# Fitting a minibinder to an archaeal phosphate transport regulator

How can a protein grip a surface where water-loving carboxylates lie beside aromatic and aliphatic side chains? A largely helical site on an archaeal phosphate transport regulator poses this problem for a 93-residue minibinder.

Target: MVNSGFLKRIMVVGEKHVLGEMTVYMDMAQEATSLLHEMLDTNPKRMLEINEKIRVLERKGDNYGMQLTHEITSGAISSNLMDNLLNLTDKCDDILDKTHYLSREIKRMNIDYKRSNGTAIMASSYRTFMTMIEKSQEAIKSVSTMFSDTNMDSLKNERKKIEVLEEAVDELKDNLIDEIYRNADSLHFLVYDHLMSLVHKIDDMVDDCEDISDILMNIILSVSK

Starting binder: MPTRRRRRRRRRRRRNRFLIRFAARALRRLLNSDDADDRDFDRFLRWLARTFDIDDVDPIFPAGSDFGGRSRRRRRYKRVLRRLLRRLRRRRR

Here is the predicted structure of the unmutated complex.
């Protein structure tokens, strides 16, 4: 019979390695969100460049996710821990998928359609999106810290920061939706659809960070007993 | 403070009430626009179908068709509105 302390040490070392590798996703997410932040306040030529850069990052994330999934399924990891780690990988990739979706939507509205450039509601909405993205970047940083530092007090502290950020982003979203409703008489339906798609998708990125933090807390609690 | 799921459900109800009125106004603006072409009407119908989860909305203007003036657009508008009202009634049951 294998010593349970030995198996626990092997699982912790393997788990720590996989969690450390997930910070690579967070680095890509930070780069992608920085590009999105710039994209919301830049010229069409730069928008095209940013859309391409984010597409490349999303593709790198897909490839990295396949690599990490192979490591997780090929390792000596318990079935329960494997499921949680695969779920984390999926959620991290979801963040990159959303940054790519956002960049395509911004490009489509501002370059391909060109119907909405310079409207007051679109400009104010884009400023709100920039603030929501700044808070998303803070949440991504907290997730990265949680992947790197598994001390329970540190984890609880970072988890609380993410919860506060999610609430702040949710309030920004609510306020913007109310403003869109108040401006309904002046909105082309494509502009309405664009602004609503973006505000929901950006909020979903912060929700992903919160979901990741919850999964990680469950992993650490289940292992640290 | 409400749960994330409860907040999403409350926003969805408010969004649905607004969207019926917004869609009616948006269609009237589209019908009255001199700049609107067949693709604009098709985009609107796709947006409408997606927004209200209406499965079988046919395009008002088949590709390559010239459907002429404002009266014909208004008749098609009425057909779309009748389909929308029927779908919204079914969803309220």

All structures and binding effects here are computed, not measured, and may be mistaken. Each variant alters the current lead, initially the starting binder. Changed residues belong to the binder, and the partners they touch belong to the target.

## 1. Positions 14, 15, 43, 44

The starting binder has no reliable pose. Do tyrosine in place of Arg14, glutamine in place of Arg15, and leucines in place of Arg43 and Phe44 damage binding?

Prediction: They do; binding suffers. No dependable contacts explain why.

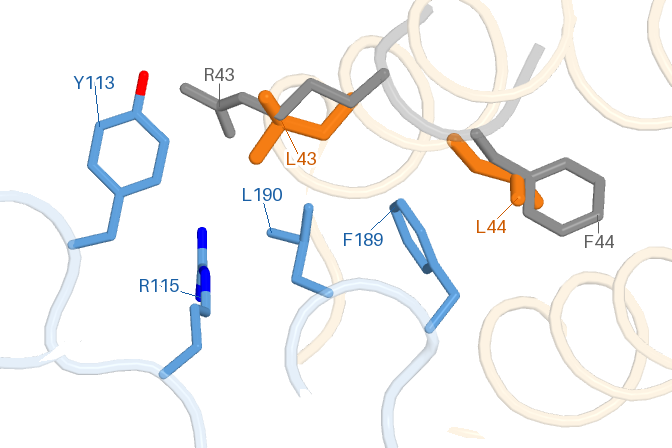
Leucines at 43 and 44 near target Tyr113, Phe189 and Leu190, with old side chains gray, new ones orange and target residues blue. The close-ups each come from a single predicted structure, whose polar contacts are dashed; the description keeps to bonds found in a majority of the models.

## 2. Positions 8, 22, 43

With lysines in place of Arg8 and Arg43, and tryptophan in place of Phe22, does the binder lose affinity?

Prediction: Yes, affinity is lost. The pose, and so the cause, stays uncertain.

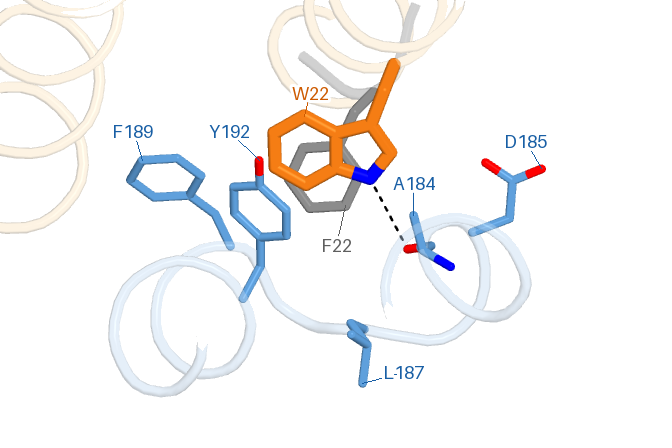
Tryptophan at 22 near target Ala184, Phe189 and Tyr192.

## 3. Positions 15, 40, 60

Do histidine in place of Arg15 (first helix) and valines in place of Asp40 (second helix) and Ile60 (loop) compromise binding?

Prediction: They don't; they strengthen it, and this variant becomes the current lead. A credible pose appears, with His15 against Tyr181, Val40 against Leu190, and Val60 unpartnered. Valine plausibly suits leucine better than a carboxylate does, but no change is isolated.

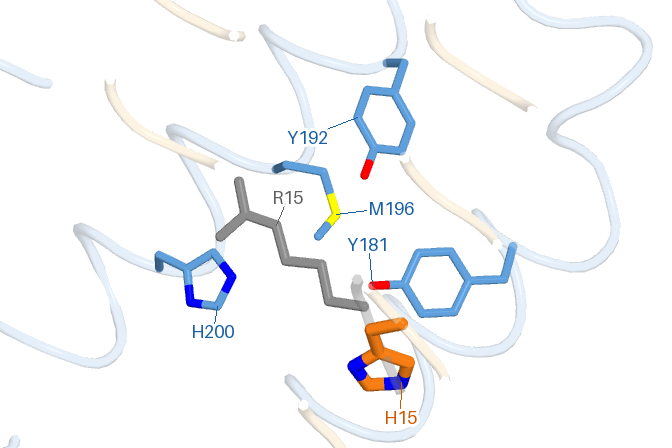
Histidine at 15 near target Tyr181 and Tyr192.

## 4. Positions 29, 43

Arg29 hydrogen-bonds to the backbone of Asp185 and Leu187; Arg43 forms salt bridges with Glu105 and Asp193. Which binds more tightly, the current lead or a variant with lysine in place of Arg29 and proline in place of Arg43?

Prediction: The current lead, by far. The variant's pose is unreliable, perhaps because proline disrupts the second helix.

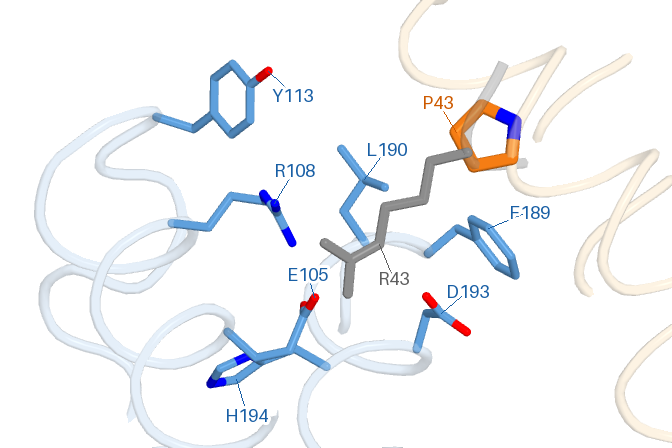
Proline at 43 near target Glu105, Arg108 and Asp193.

## 5. Positions 15, 40

Do phenylalanine in place of His15, which touches Tyr181, and threonine in place of Val40, which touches Leu190, leave affinity intact?

Prediction: No, affinity drops sharply, and no clear pose remains. Histidine's polarity or valine's nonpolar surface may matter.

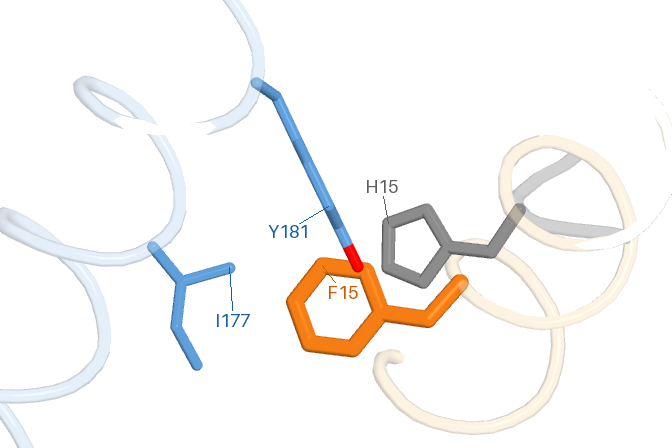
Phenylalanine at 15 near target Ile177 and Tyr181.

## 6. Positions 4, 44

Arg4 rests against Asp207, and Phe44 against Phe189. Do lysine in place of Arg4 and leucine in place of Phe44 damage binding?

Prediction: They do; binding suffers badly, and placement becomes uncertain. Charge and hydrophobicity are conserved, so side-chain shape may matter.

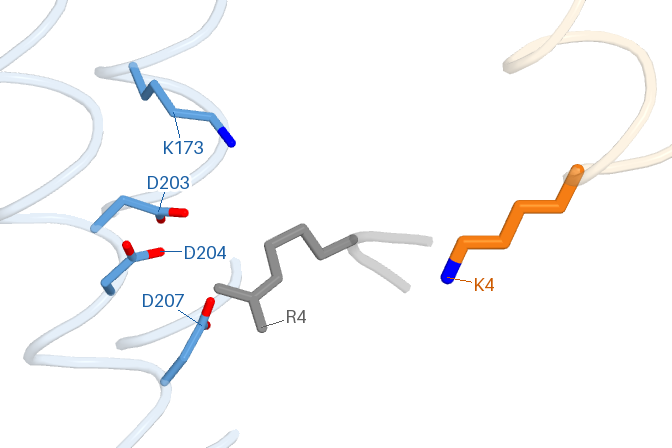
Lysine at 4, overlaid on the earlier pose, near target Asp204 and Asp207.

## 7. Positions 4, 18, 22, 44

Phe18 touches Tyr181 and Ala184; Phe22 touches Ala184, Phe189 and Tyr192. Is affinity lost with tyrosines in place of Arg4 and Phe22, valine in place of Phe18, and tryptophan in place of Phe44?

Prediction: Yes, much is lost, along with any trustworthy pose. All four positions made contacts, so blame cannot be assigned.

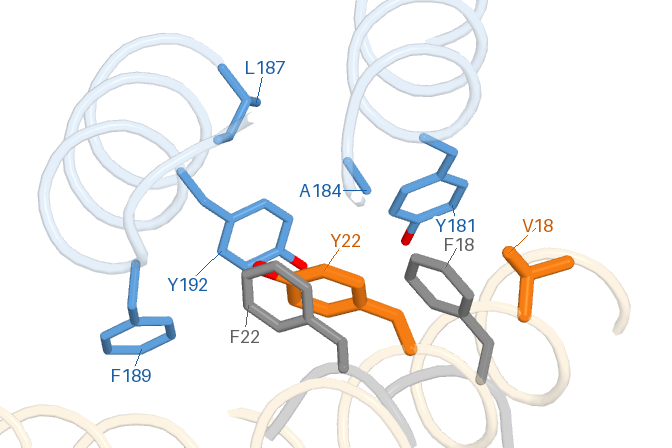
Tyrosine at 22 and valine at 18 near target Tyr181, Ala184 and Phe189.

## 8. Positions 18, 22

On that same aromatic patch, do leucine in place of Phe18 and tyrosine in place of Phe22 compromise binding?

Prediction: They don't; they strengthen it, and both are kept. Leu18 touches Tyr181, while Tyr22 retains the old ring's partners and adds Tyr181. The binder shifts: Arg4 gains salt bridges with Glu163 and Glu210, and Arg29 loses its backbone hydrogen bonds. Broader aromatic packing and new charge pairing may both contribute.

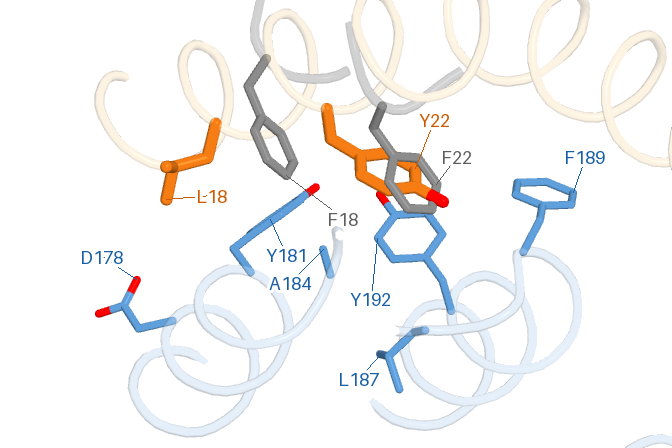
Tyrosine at 22 and leucine at 18 near target Tyr181, Phe189 and Tyr192.

## 9. Positions 19, 72, 80

Leu19 grazes Tyr181 and Tyr192; third-helix Arg72 and Val80 lack steady partners. With glycine in place of Leu19, proline in place of Arg72 and lysine in place of Val80, which binds more tightly, variant or lead?

Prediction: The current lead. Gly19 only brushes Tyr181, and salt bridges from Arg4 to Glu210 and Arg29 to Asp185 disappear. Glycine and proline may loosen their helices.

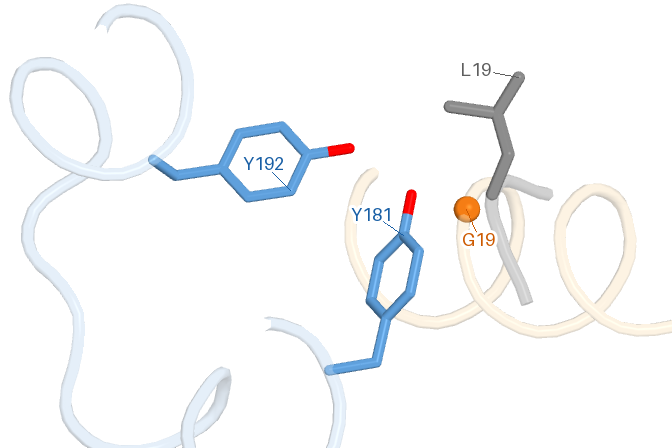
Glycine at 19 near target Tyr181 and Tyr192.

## 10. Positions 21, 53

Neither position holds a target contact. Do alanine in place of Arg21 and threonine in place of Asp53 leave affinity intact?

Prediction: Yes, affinity is essentially intact, probably because neither replacement engages the target. The current lead stays.

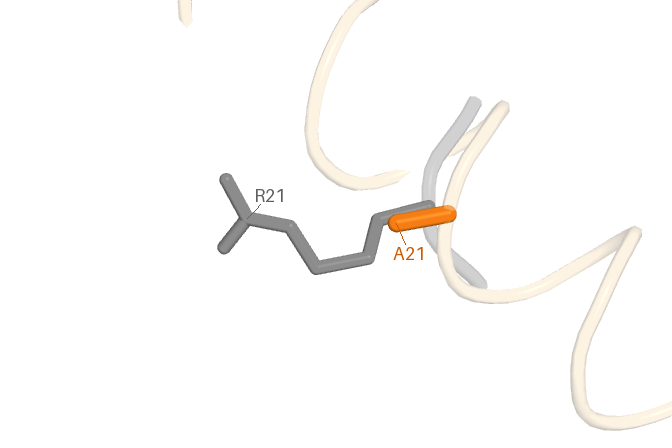
Alanine at 21, with no target residue nearby.

## 11. Positions 7, 29, 47

Arg7 is unpartnered, Arg29 pairs with Asp185, and Trp47 lies against Phe189 and Tyr192. Do threonine in place of Arg7, glutamate in place of Arg29 and phenylalanine in place of Trp47 damage binding?

Prediction: They do; binding suffers greatly. Phe47 keeps both partners, but Glu29 disengages from Asp185, plausibly through repulsion. Arg4 also loses bridges to Glu163 and Glu166.

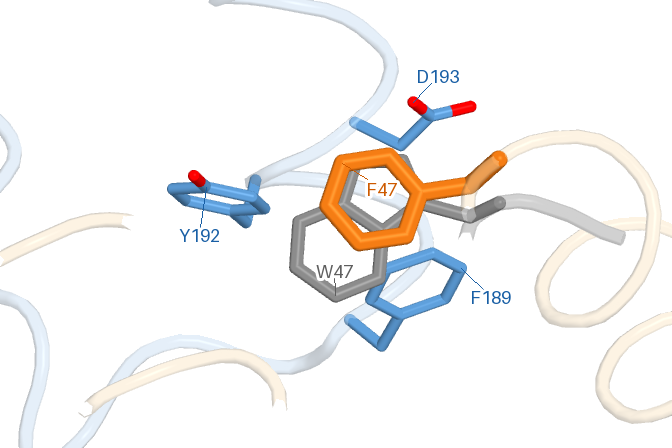
Phenylalanine at 47 near target Phe189 and Tyr192.

## 12. Positions 4, 8, 47

Arg4 pairs with Glu163, Glu166, Glu167 and Glu210, and Arg8 with Glu166 and Asp170. Is affinity lost with lysine in place of Arg4, histidine in place of Arg8 and isoleucine in place of Trp47?

Prediction: Yes, heavily. Lys4 keeps only Glu166 and Glu210, His8 hydrogen-bonds to Asp170, and Ile47 merely skims Phe189 and Asp193. Both charge pairing and aromatic packing appear weakened.

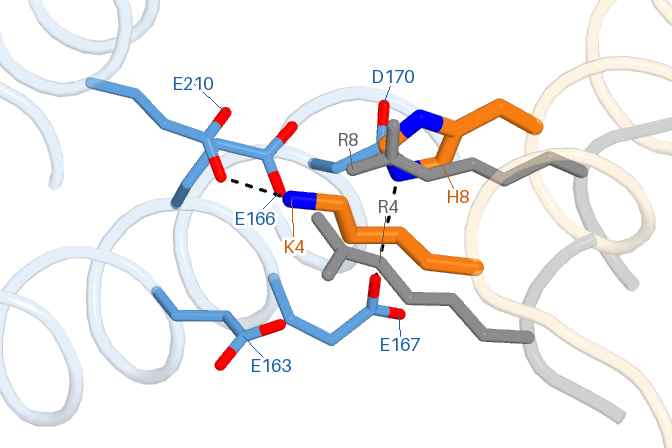
Lysine at 4 and histidine at 8 near target Glu166, Asp170 and Glu210.

## 13. Positions 3, 27, 36, 46

None of these steadily touches the target. Do serine in place of Thr3, glycine in place of Leu27, threonine in place of Ala36 and aspartate in place of Arg46 compromise binding?

Prediction: They don't; they strengthen it, and all four carry forward. The new residues stay unpartnered, so the cause is unclear. Arg29 gains packing against Asp185, and Val40 against His188, while Arg43 loses its contacts with Glu105 and Phe189.

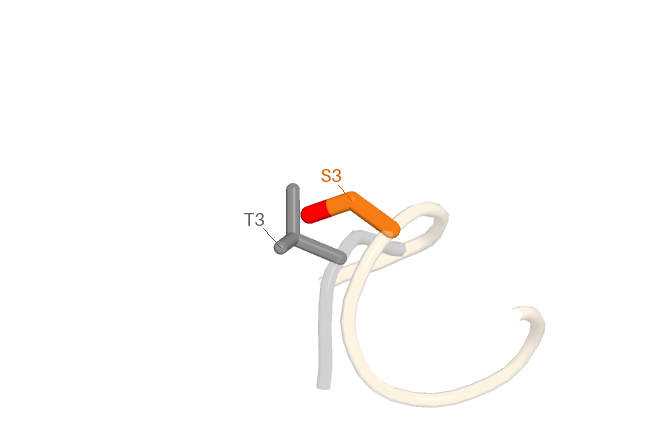
Serine at 3, with no target residue nearby.

## 14. Positions 18, 19, 29, 40

Leu18 and, faintly, Leu19 touch Tyr181; Arg29 holds Asp185; Val40 meets His188 and Leu190. With phenylalanine in place of Leu18, tryptophans in place of Leu19 and Arg29, and leucine in place of Val40, does variant or lead bind more tightly?

Prediction: The current lead, by a wide margin. The variant finds no convincing pose, possibly through crowding.

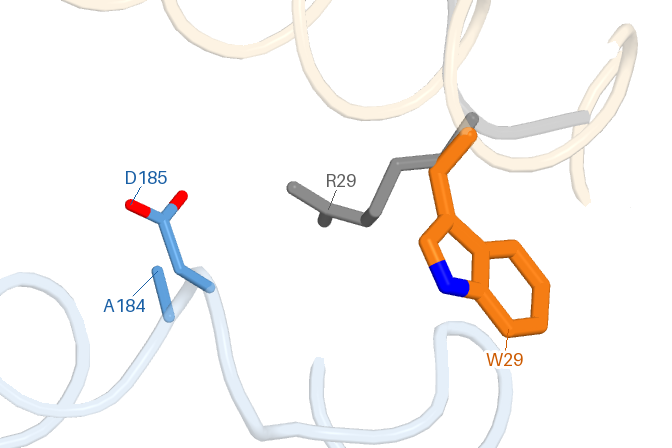
Tryptophan at 29, overlaid on the earlier pose, near target Ala184 and Asp185.

## 15. Positions 47, 73

Trp47 still meets Phe189 and Tyr192; Arg73 is unpartnered. Do phenylalanine in place of Trp47 and serine in place of Arg73 leave affinity intact?

Prediction: No, affinity drops. Phe47 keeps both partners and Arg50 gains a bridge to Asp193, but Arg29 loses packing against Asp185, and Val40 against His188. The larger ring may seat the binder better, though its effect is not isolated.

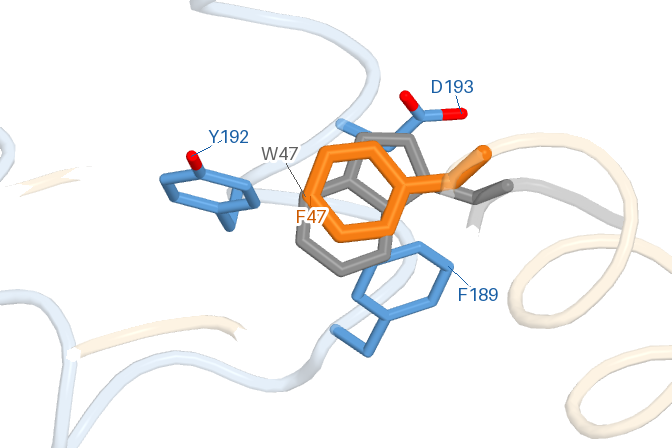
Phenylalanine at 47 near target Phe189, Tyr192 and Asp193.

## 16. Positions 33, 37, 78

These positions lack lasting contacts. Do aspartate in place of Ser33, glutamate in place of Asp37 and glycine in place of Lys78 damage binding?

Prediction: They do; binding suffers. The contacts, which are unchanged, offer no explanation.

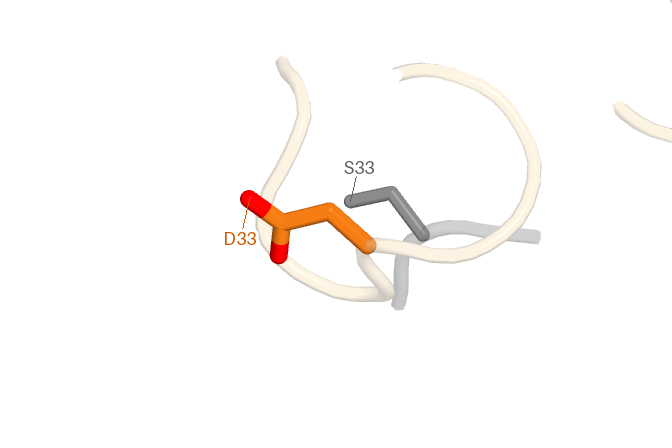
Aspartate at 33, with no target residue nearby.

## 17. Positions 32, 34, 39

Here only Arg39 has a partner, Tyr113. Is affinity lost with leucine in place of Asn32, proline in place of Asp34 and tryptophan in place of Arg39?

Prediction: Yes, affinity is lost. Trp39 keeps Tyr113 and adds Leu190, but Arg43 loses Leu190 and Val40 loses His188. The bulky ring may displace its neighbours.

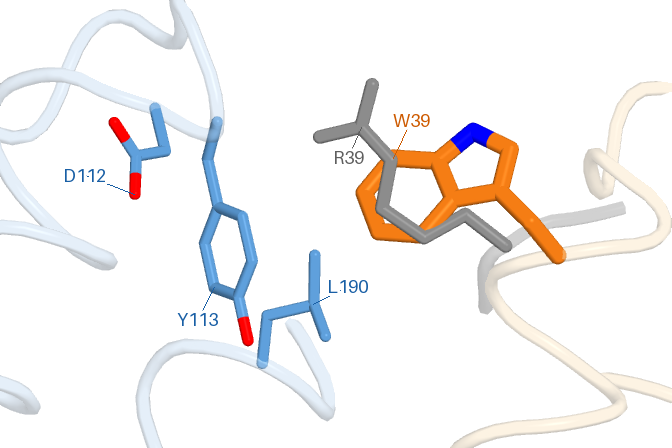
Tryptophan at 39 near target Tyr113 and Leu190.

## 18. Positions 14, 19, 29

Arg14 bridges to Asp174 and Asp178, Leu19 grazes Tyr181 and Tyr192, and Arg29 pairs with Asp185. Do asparagine in place of Arg14, tryptophan in place of Leu19 and tyrosine in place of Arg29 leave affinity intact?

Prediction: No, affinity drops steeply and the pose becomes doubtful. Lost charge pairs or added bulk could be responsible.

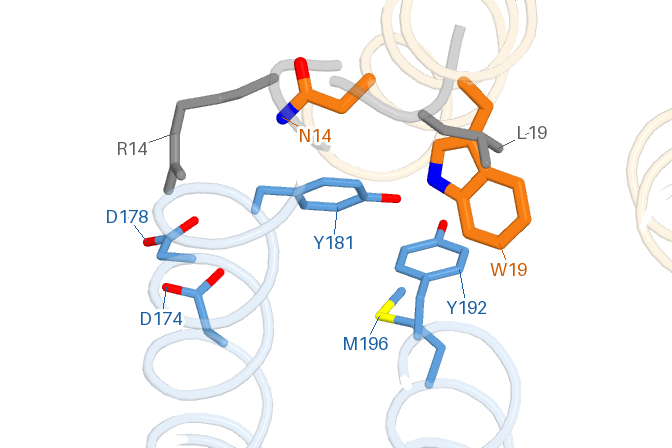
Tryptophan at 19 and asparagine at 14, overlaid on the earlier pose, near target Asp174, Asp178 and Tyr181.

## What the predictions favor

Variant 13 is best overall, with a confidently modelled interface and far better predicted binding than the start.

Final binder: MPSRRRRRRRRRRRHNRLLIRYAARAGRRLLNSDDTDDRVFDRFLDWLARTFDIDDVDPVFPAGSDFGGRSRRRRRYKRVLRRLLRRLRRRRR

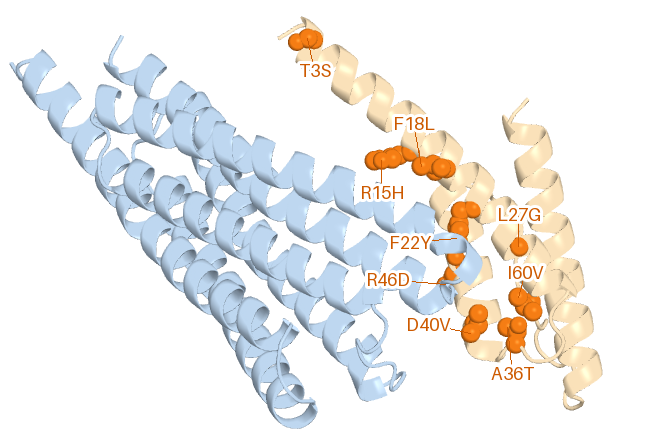
The final complex, target pale blue and binder pale orange, with side chains that differ from the start as orange spheres.

The predictions favor arginines along the binder's first helix, facing the target's acids: Arg4 to Glu167, Arg8 to Glu166 and Asp170, Arg11 to Asp170 and Asp174, Arg14 to Asp174 and Asp178, and Arg25 and Arg29 to Asp185. His15 adds hydrogen bonds to Asp174 and Asp178.

Against target Tyr181, Phe189 and Tyr192, they favor binder Leu18 and the rings of Tyr22, Phe44 and Trp47. On the second helix, compact Val40 meets His188 and Leu190, Arg39 meets Tyr113, and Arg43 pairs with Asp193.

They disfavor replacing interface arginines, even with lysine, shrinking the rings at binder positions 44 and 47, adding bulky rings at 19, 29 or 39, and putting proline in helices. Because every variant combines changes, each preference remains an inference.